The target is an H-NS family nucleoid-associated regulatory protein from the Burkholderia cepacia complex.

Target sequence: MITADKYEELLLRRARLDAEIAAVRSARQSEVIVQIVKLMHEYDITVEAIQMWIETEHGDKRRRRIRPRYWNPQTGETWSGRGKRPRWMAGRDPEEFLLTMLGNEPMDTQPRADKE

Starting binder: SDEAMLLLRQALHLMKMAMEGKISLAEAKTSSGIVREKLKSVDDEEMKFMAELFAGASEYVAEQNEENNQ

Predicted starting complex, target first:
């Protein structure tokens, strides 16, 4: 086996630099996360408001696909809300699994029962 | 990009649960890890960045919640 030589020294230096770059990037992302959370608290910005803005800018406005309405955060499994209810929702409040979606649920606007 | 939007919605749901105090740090790490793993195959870099950001933010909030309960 070739002992430590110039090639191996260069590989070690590269590995150290790569680790330093990764550490700097990770620290900067953490700073951004802290600031985002702080601003959300300071200005009472909700996750729903952020989602509404993002979906307005990036969402598929044609609505040609059925979008999952529920998910299991512990497994990543999703459900459209149509058909047989998944077993992972059994005995739990369905709202615990409901994905927040802008304007995707019809509001009960008082079905004609109030028109007297 | 349907997968990217779905993963972003999942990350935002984790963030909502964390801000409402409904998820522990351990649960947030598990759930955010699932989202991050699926994001590795996503090509939409902007949506991927946002989903990763909110997945990390949900862990941060859950950690702060547990520290405040000490």
């Amino acid at each position: 086996m070739i002992t430590a030589d110039k090639y191996e020294e260069l590989l070690l230096r590269r590995a150290r630099l790569d680790a330093e770059i990764a550490a700097v990037r990770s620290a900067r992302q953490s700073e951004v996360i802290v600031q985002i959370v702080k601003l959300m608290h300071e200005y009472d910005i909700t996750v729903e408001a952020i989602q509404m803005w993002i979906e307005t800018e990036h969402g598929d406005k044609r609505r040609r696909r059925i979008r999952p309405r529920y998910w299991n955060p512990q497994t990543g499994e999703t459900w459209s809300g149509r058909g047989k209810r998944p077993r992972w929702m059994a005995g739990r409040d369905p709202e615990e699994f409901l994905l927040t979606m802008l304007g995707n649920e019809p509001m009960d606007t008082q079905p004609r029962a109030d028109k007297e | 990009s349907d997968e990217a939007m779905l993963l972003l919605r999942q990350a935002l749901h984790l963030m909502k649960m964390a801000m409402e105090g409904k998820i522990s740090l351990a649960e947030a790490k598990t759930s955010s890890g699932i989202v991050r793993e699926k994001l590795k195959s996503v090509d939409d870099e902007e949506m991927k960045f946002m989903a990763e950001l909110f997945a990390g933010a949900s862990e941060y909030v859950a950690e702060q919640n547990e520290e405040n309960n000490q």

All structures and effects on binding described here are computed predictions, not measurements.

## Design 1

Does M19A/F54I bring any binding benefit? None: it is predicted to be a major liability. In the starting binder, M19 rests against target M40 and F54 against target I50; the variant cannot be placed reliably. Both edits shrink a hydrophobic side chain, which may leave gaps. The starting sequence remains the working design.

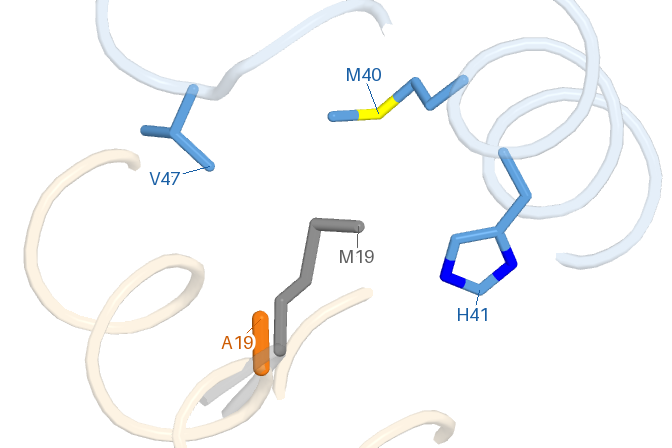
M19A near target M40, H41 and V47, with the old side chain gray, the new one orange and target residues blue. The close-ups each come from a single predicted structure, whose polar contacts are dashed; only those that persist from model to model count as bonds in the text.

## Design 2

Does L14I/E27R hurt binding? No, predicted binding is essentially unchanged. On the binder's first helix, isoleucine meets target W71 as leucine did. On the second, position 27 only grazes target Q74 with either charge, which may explain the tolerance. Neither edit is kept.

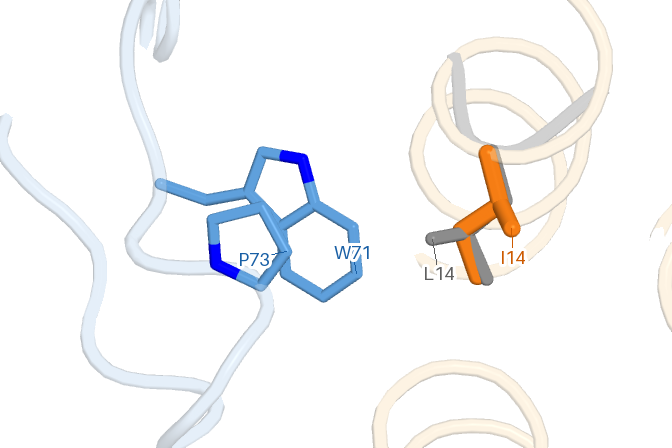
L14I beside target W71 and P73.

## Design 3

Which direction does binding move with H13F/I34V? Nowhere; the prediction stays about flat. Binder H13 hydrogen-bonds to target W71 and the L98 backbone. Phenylalanine cannot, but adds contact with target P73, E96 and F97, perhaps in compensation. Valine at 34 retains target T75 and loses Q74. The working design stands.

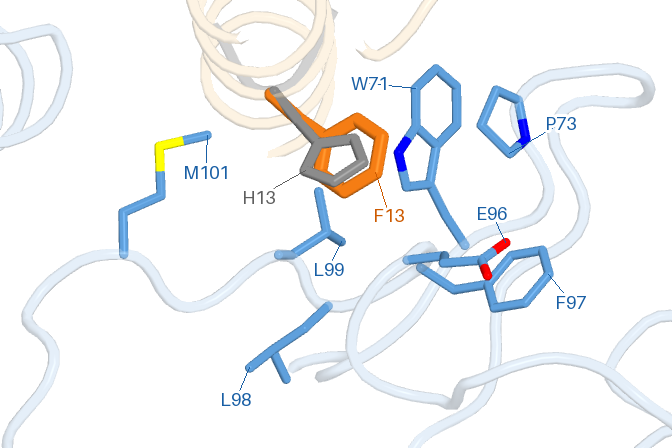
H13F among target W71, P73, F97 and L98.

## Design 4

Should we expect E27D/S31D to leave binding intact, or change it? Change it, for the worse, so the pair is dropped. Binder D27 gains a salt bridge to target R92 but sits near the like-charged E96. D31 loses serine's hydrogen bond to the target P73 backbone, and the H13 bond to target W71 also disappears. These losses plausibly outweigh the new bridge.

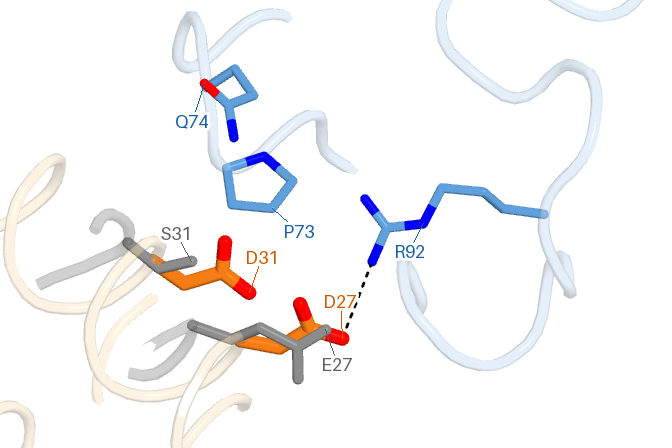
S31D and E27D near target P73, Q74 and R92.

## Design 5

Is there any benefit from L53A/Y60T? No, predicted binding falls steeply, and no dependable pose remains. On the binder's third helix, L53 covers target V32, I33 and I36, while Y60 covers I33, V34 and V37. Shorter side chains probably cannot span this hydrophobic stretch, so both originals stay.

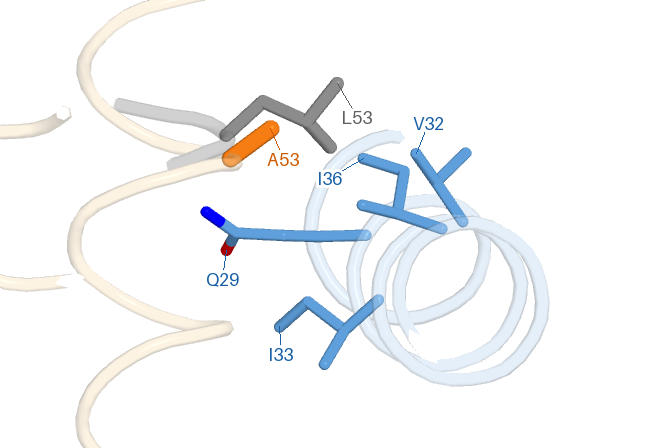
L53A facing target Q29, V32, I33 and I36.

## Design 6

Does D2E/F54H hurt binding? Yes, badly, in the model, which no longer settles on a complex. Binder D2 had a salt bridge to target R65, and glutamate preserves that charge. Placing polar histidine against target I50 is thus the likelier problem, though the edits are not tested separately. Both are discarded.

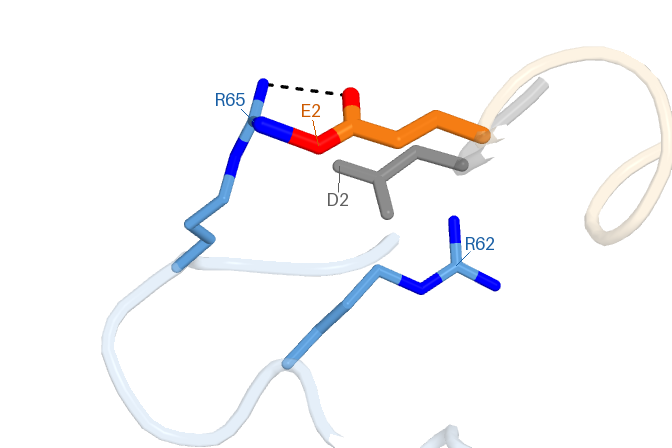
D2E near target R62 and R65.

## Design 7

Which way does binding move with M19H/Y60M? Sharply downward in the prediction, leaving the pose uncertain. Histidine is a more polar partner for target M40, and methionine lacks the broad ring that lay over target I33, V34 and V37. Either could be responsible, and neither is adopted.

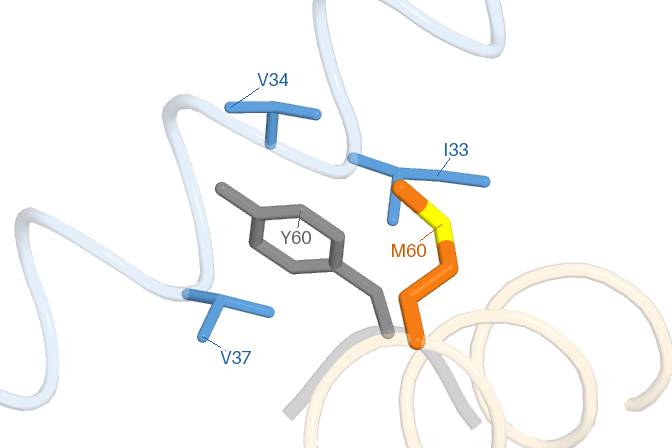
Y60M beside target I33, V34 and V37.

## Design 8

Should we expect K16E/M19R to preserve binding or change it? Change it, for the worse. Reversing the charge at binder position 16 removes a salt bridge to target E48, and binder R9 loses its bridge to target E55. New hydrogen bonds, including E16 to target T100 and R19 to the target I45 backbone, apparently fail to compensate. Arginine still touches target M40, perhaps through its long aliphatic stem. The pair is set aside.

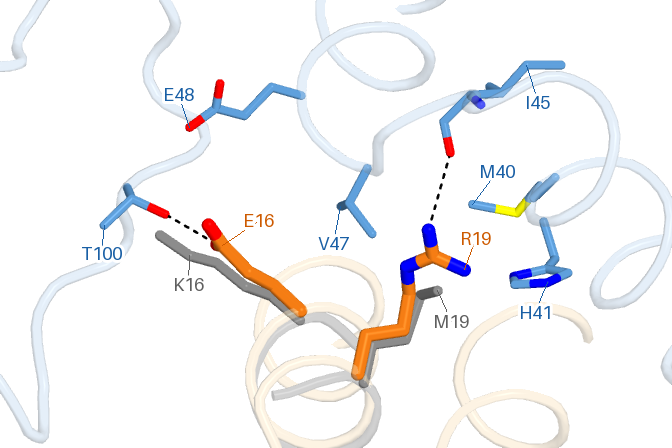
K16E and M19R near target M40, I45, E48 and T100.

## Design 9

Does binding gain anything from S31Y/A57Y? No, the computed loss is large, and the binder's placement becomes unclear. Its S31 had hydrogen-bonded to the target P73 backbone, and A57 lay just within reach of target I33 and V37. Tyrosine may be too bulky at either site, so the small residues stay.

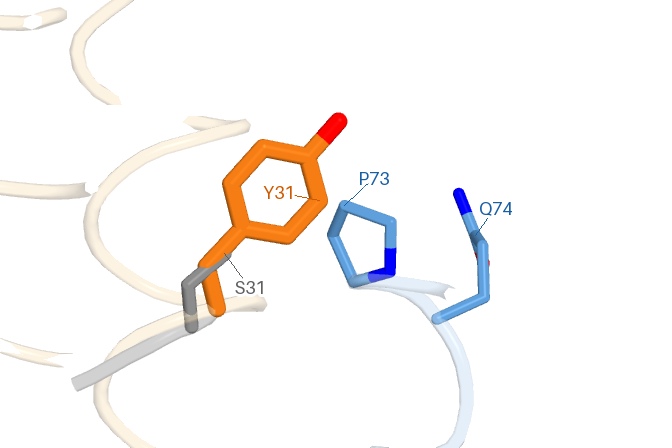
S31Y beside target P73 and Q74.

## Design 10

Does L12V/M47I harm binding? Yes, severely, according to the prediction, which offers no trustworthy pose. Binder L12 had nestled against target V47 and Q51, and M47 against target H58. Both replacements are β-branched, which could shorten their reach and strain the helices. Neither is retained.

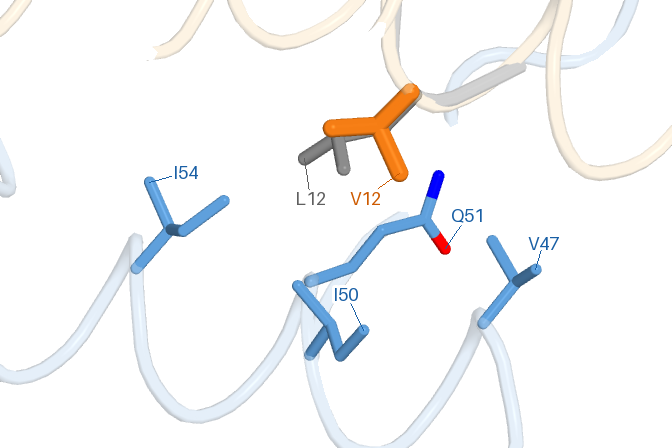
L12V near target V47, I50, Q51 and I54.

## Design 11

Where does binding go with K38M/E46D? Far downward in the model, with no clear bound arrangement. Binder K38 had hydrogen-bonded to the target G76 backbone, and E46 to target H58. Methionine lacks lysine's donor, and aspartate is shorter than glutamate. Yet design 3 lost the H58 bond harmlessly, so that bond alone is an unlikely explanation. The working design is unchanged.

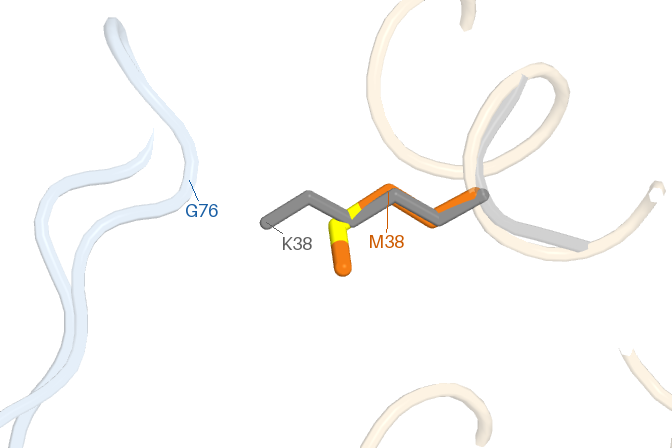
K38M near target G76, with the variant laid onto the earlier design's pose.

## Design 12

Should we expect L12Y/L53F to leave binding intact? No, it should become much worse, and the complex is poorly defined. Aromatic rings replace binder leucines that fitted against target V47 and Q51, and against V32, I33 and I36. Since smaller residues here also accompanied steep losses, shape may matter as much as hydrophobicity. Both leucines stay.

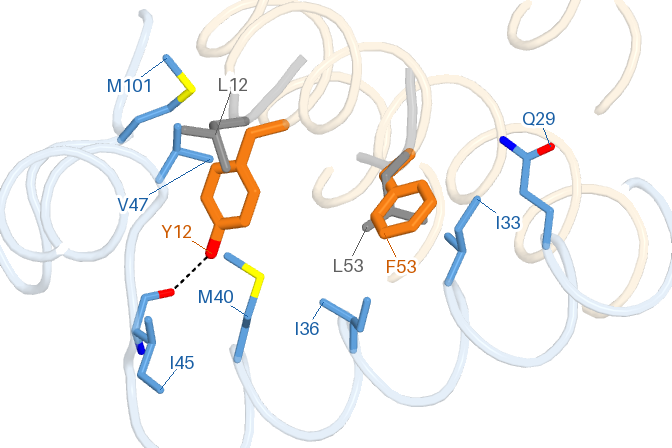
L12Y and L53F with target I33, I36, M40 and V47.

## Design 13

Is anything gained from L8V/E52H? No predicted benefit, and no real harm. Valine at 8 only brushes target I54, where leucine sat firmly, but binder F54 now reaches that residue and may compensate. Position 52 loses only a marginal contact with target Q29. The edits are not carried forward.

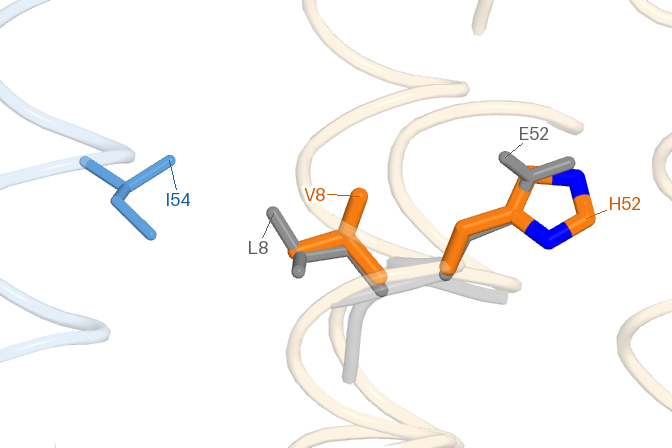
L8V and E52H, with target I54.

## Design 14

Does K16L/L53F hurt binding? Yes, the predicted damage is large, and no convincing pose emerges. Leucine cannot reproduce binder K16's salt bridge to target E48, and phenylalanine may again crowd target V32, I33 and I36. Their shares cannot be separated, and both are rejected.

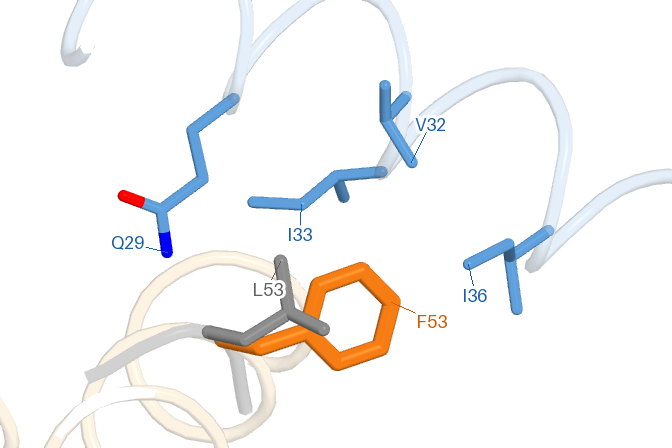
L53F facing target Q29, V32, I33 and I36.

## Design 15

Which direction does binding take with L12F/K16Y? Steeply downward in the prediction, leaving the new contacts unknown. The binder's L12 and K16 lie a helical turn apart, both touching target V47. Rings could crowd that spot, and tyrosine forfeits the charge pairing with target E48. The working design stands.

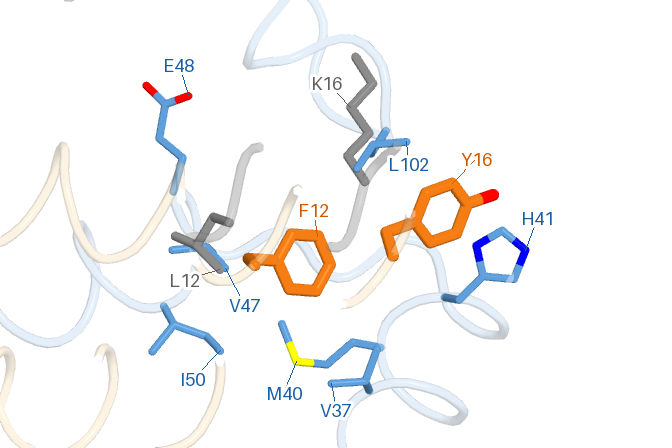
L12F and K16Y near target V47, E48 and I50.

## Design 16

Should we expect R9L/A57Y to leave binding as it is, or change it? Change it, much for the worse, with no reliable complex. Leucine removes binder R9's unfavorable proximity to target R67, but also its salt bridge to target E55. A57Y, shared with design 9, may again be too large beside target I33 and V37. Neither edit is kept.

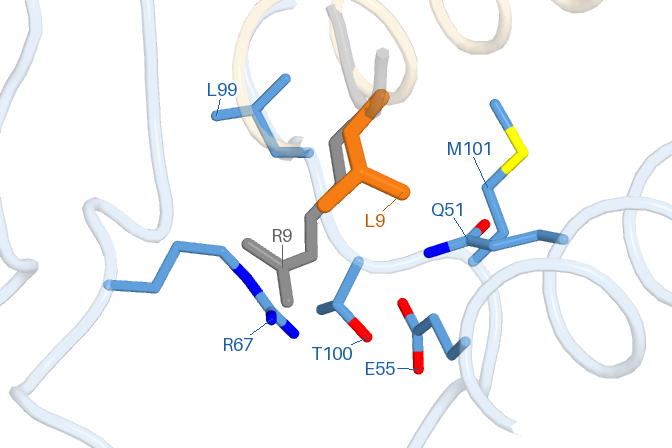
R9L near target Q51, E55, R67 and L99.

## Design 17

Does L6V/H13K bring any benefit? Yes, a predicted benefit, and this becomes the working design. Valine at 6 keeps target P68 but gives up T78. K13 still lies against target W71, though it loses histidine's hydrogen bond there, and it now bonds to the backbone of target E95 as well as L98. Binder Q10 picks up a hydrogen bond to target W71. Lysine's flexible, charged tip plausibly suits these backbone carbonyls better than either ring tried, although neither edit is tested alone.

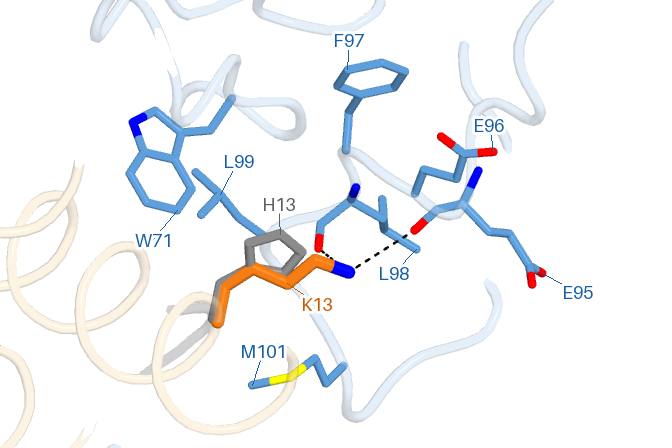
H13K among target W71, E95, F97 and L98.

## Design 18

Does Q10M/I34R hurt binding? No, it is predicted to help, and both edits are kept. Binder M10 gives up glutamine's hydrogen bond to target W71 but stays against W71 and L99, which are suitably hydrophobic partners. R34 retains target T75 and adds hydrogen bonds to the P73 and Q74 backbone, which neither isoleucine nor valine can supply. Elsewhere, binder D2 loses its salt bridges and meets target I66. Either edit, or both, may drive the gain.

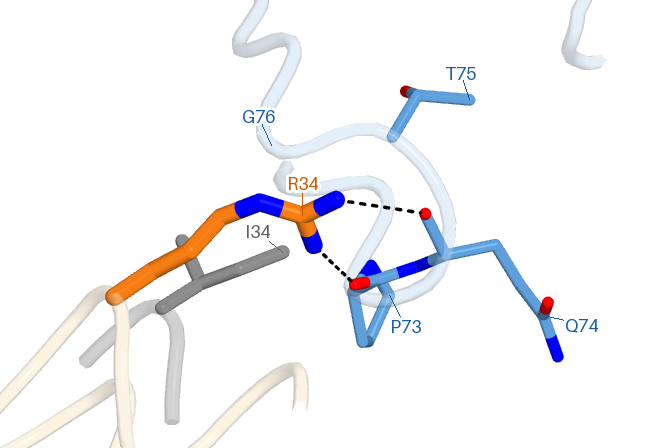
I34R beside target P73, Q74, T75 and G76.

## The final design

The best design overall carries L6V/Q10M/H13K/I34R. It has a confidently modelled interface and is predicted to bind far better than the start.

Final binder: SDEAMVLLRMALKLMKMAMEGKISLAEAKTSSGRVREKLKSVDDEEMKFMAELFAGASEYVAEQNEENNQ

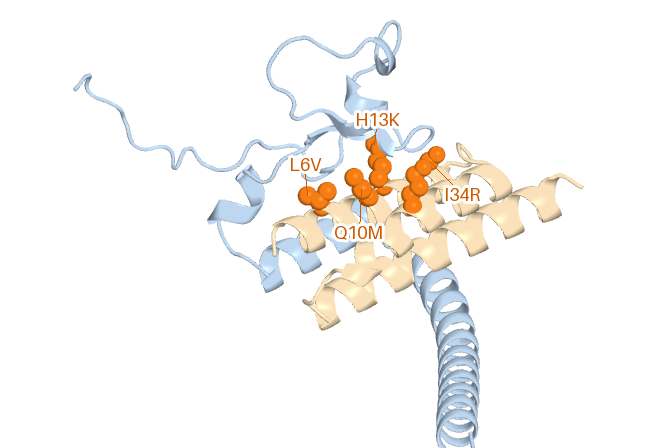
The final complex, with the target pale blue, the binder pale orange and the changed side chains as orange spheres.

## What this target wants

Along the target's helical surface from V32 to I54, the predictions favor closely fitted hydrophobic side chains: binder L12, M15, M19, M50, L53, F54 and Y60, with a small residue at 57. They also favor keeping binder R9 and K16 positive, opposite target E55 and E48.

Around target W71, the favored arrangement combines nonpolar contact from binder M10, L14 and V35 with hydrogen bonds to the target's backbone. Long, positive donors appear to suit this task, with K13 reaching target E95, E96 and L98, and R34 reaching P73 and Q74, alongside the small S31.

Binder positions 8, 14, 27 and 52 tolerate some change. The predictions argue against resizing the leucines at 12 and 53, replacing the rings at 54 and 60 or the methionine at 19, putting tyrosine at 57, and removing the positive charges at 9 and 16. They also caution against disturbing S31, K38, E46 and M47. Because every edit came in a pair, these preferences at single positions remain inferences.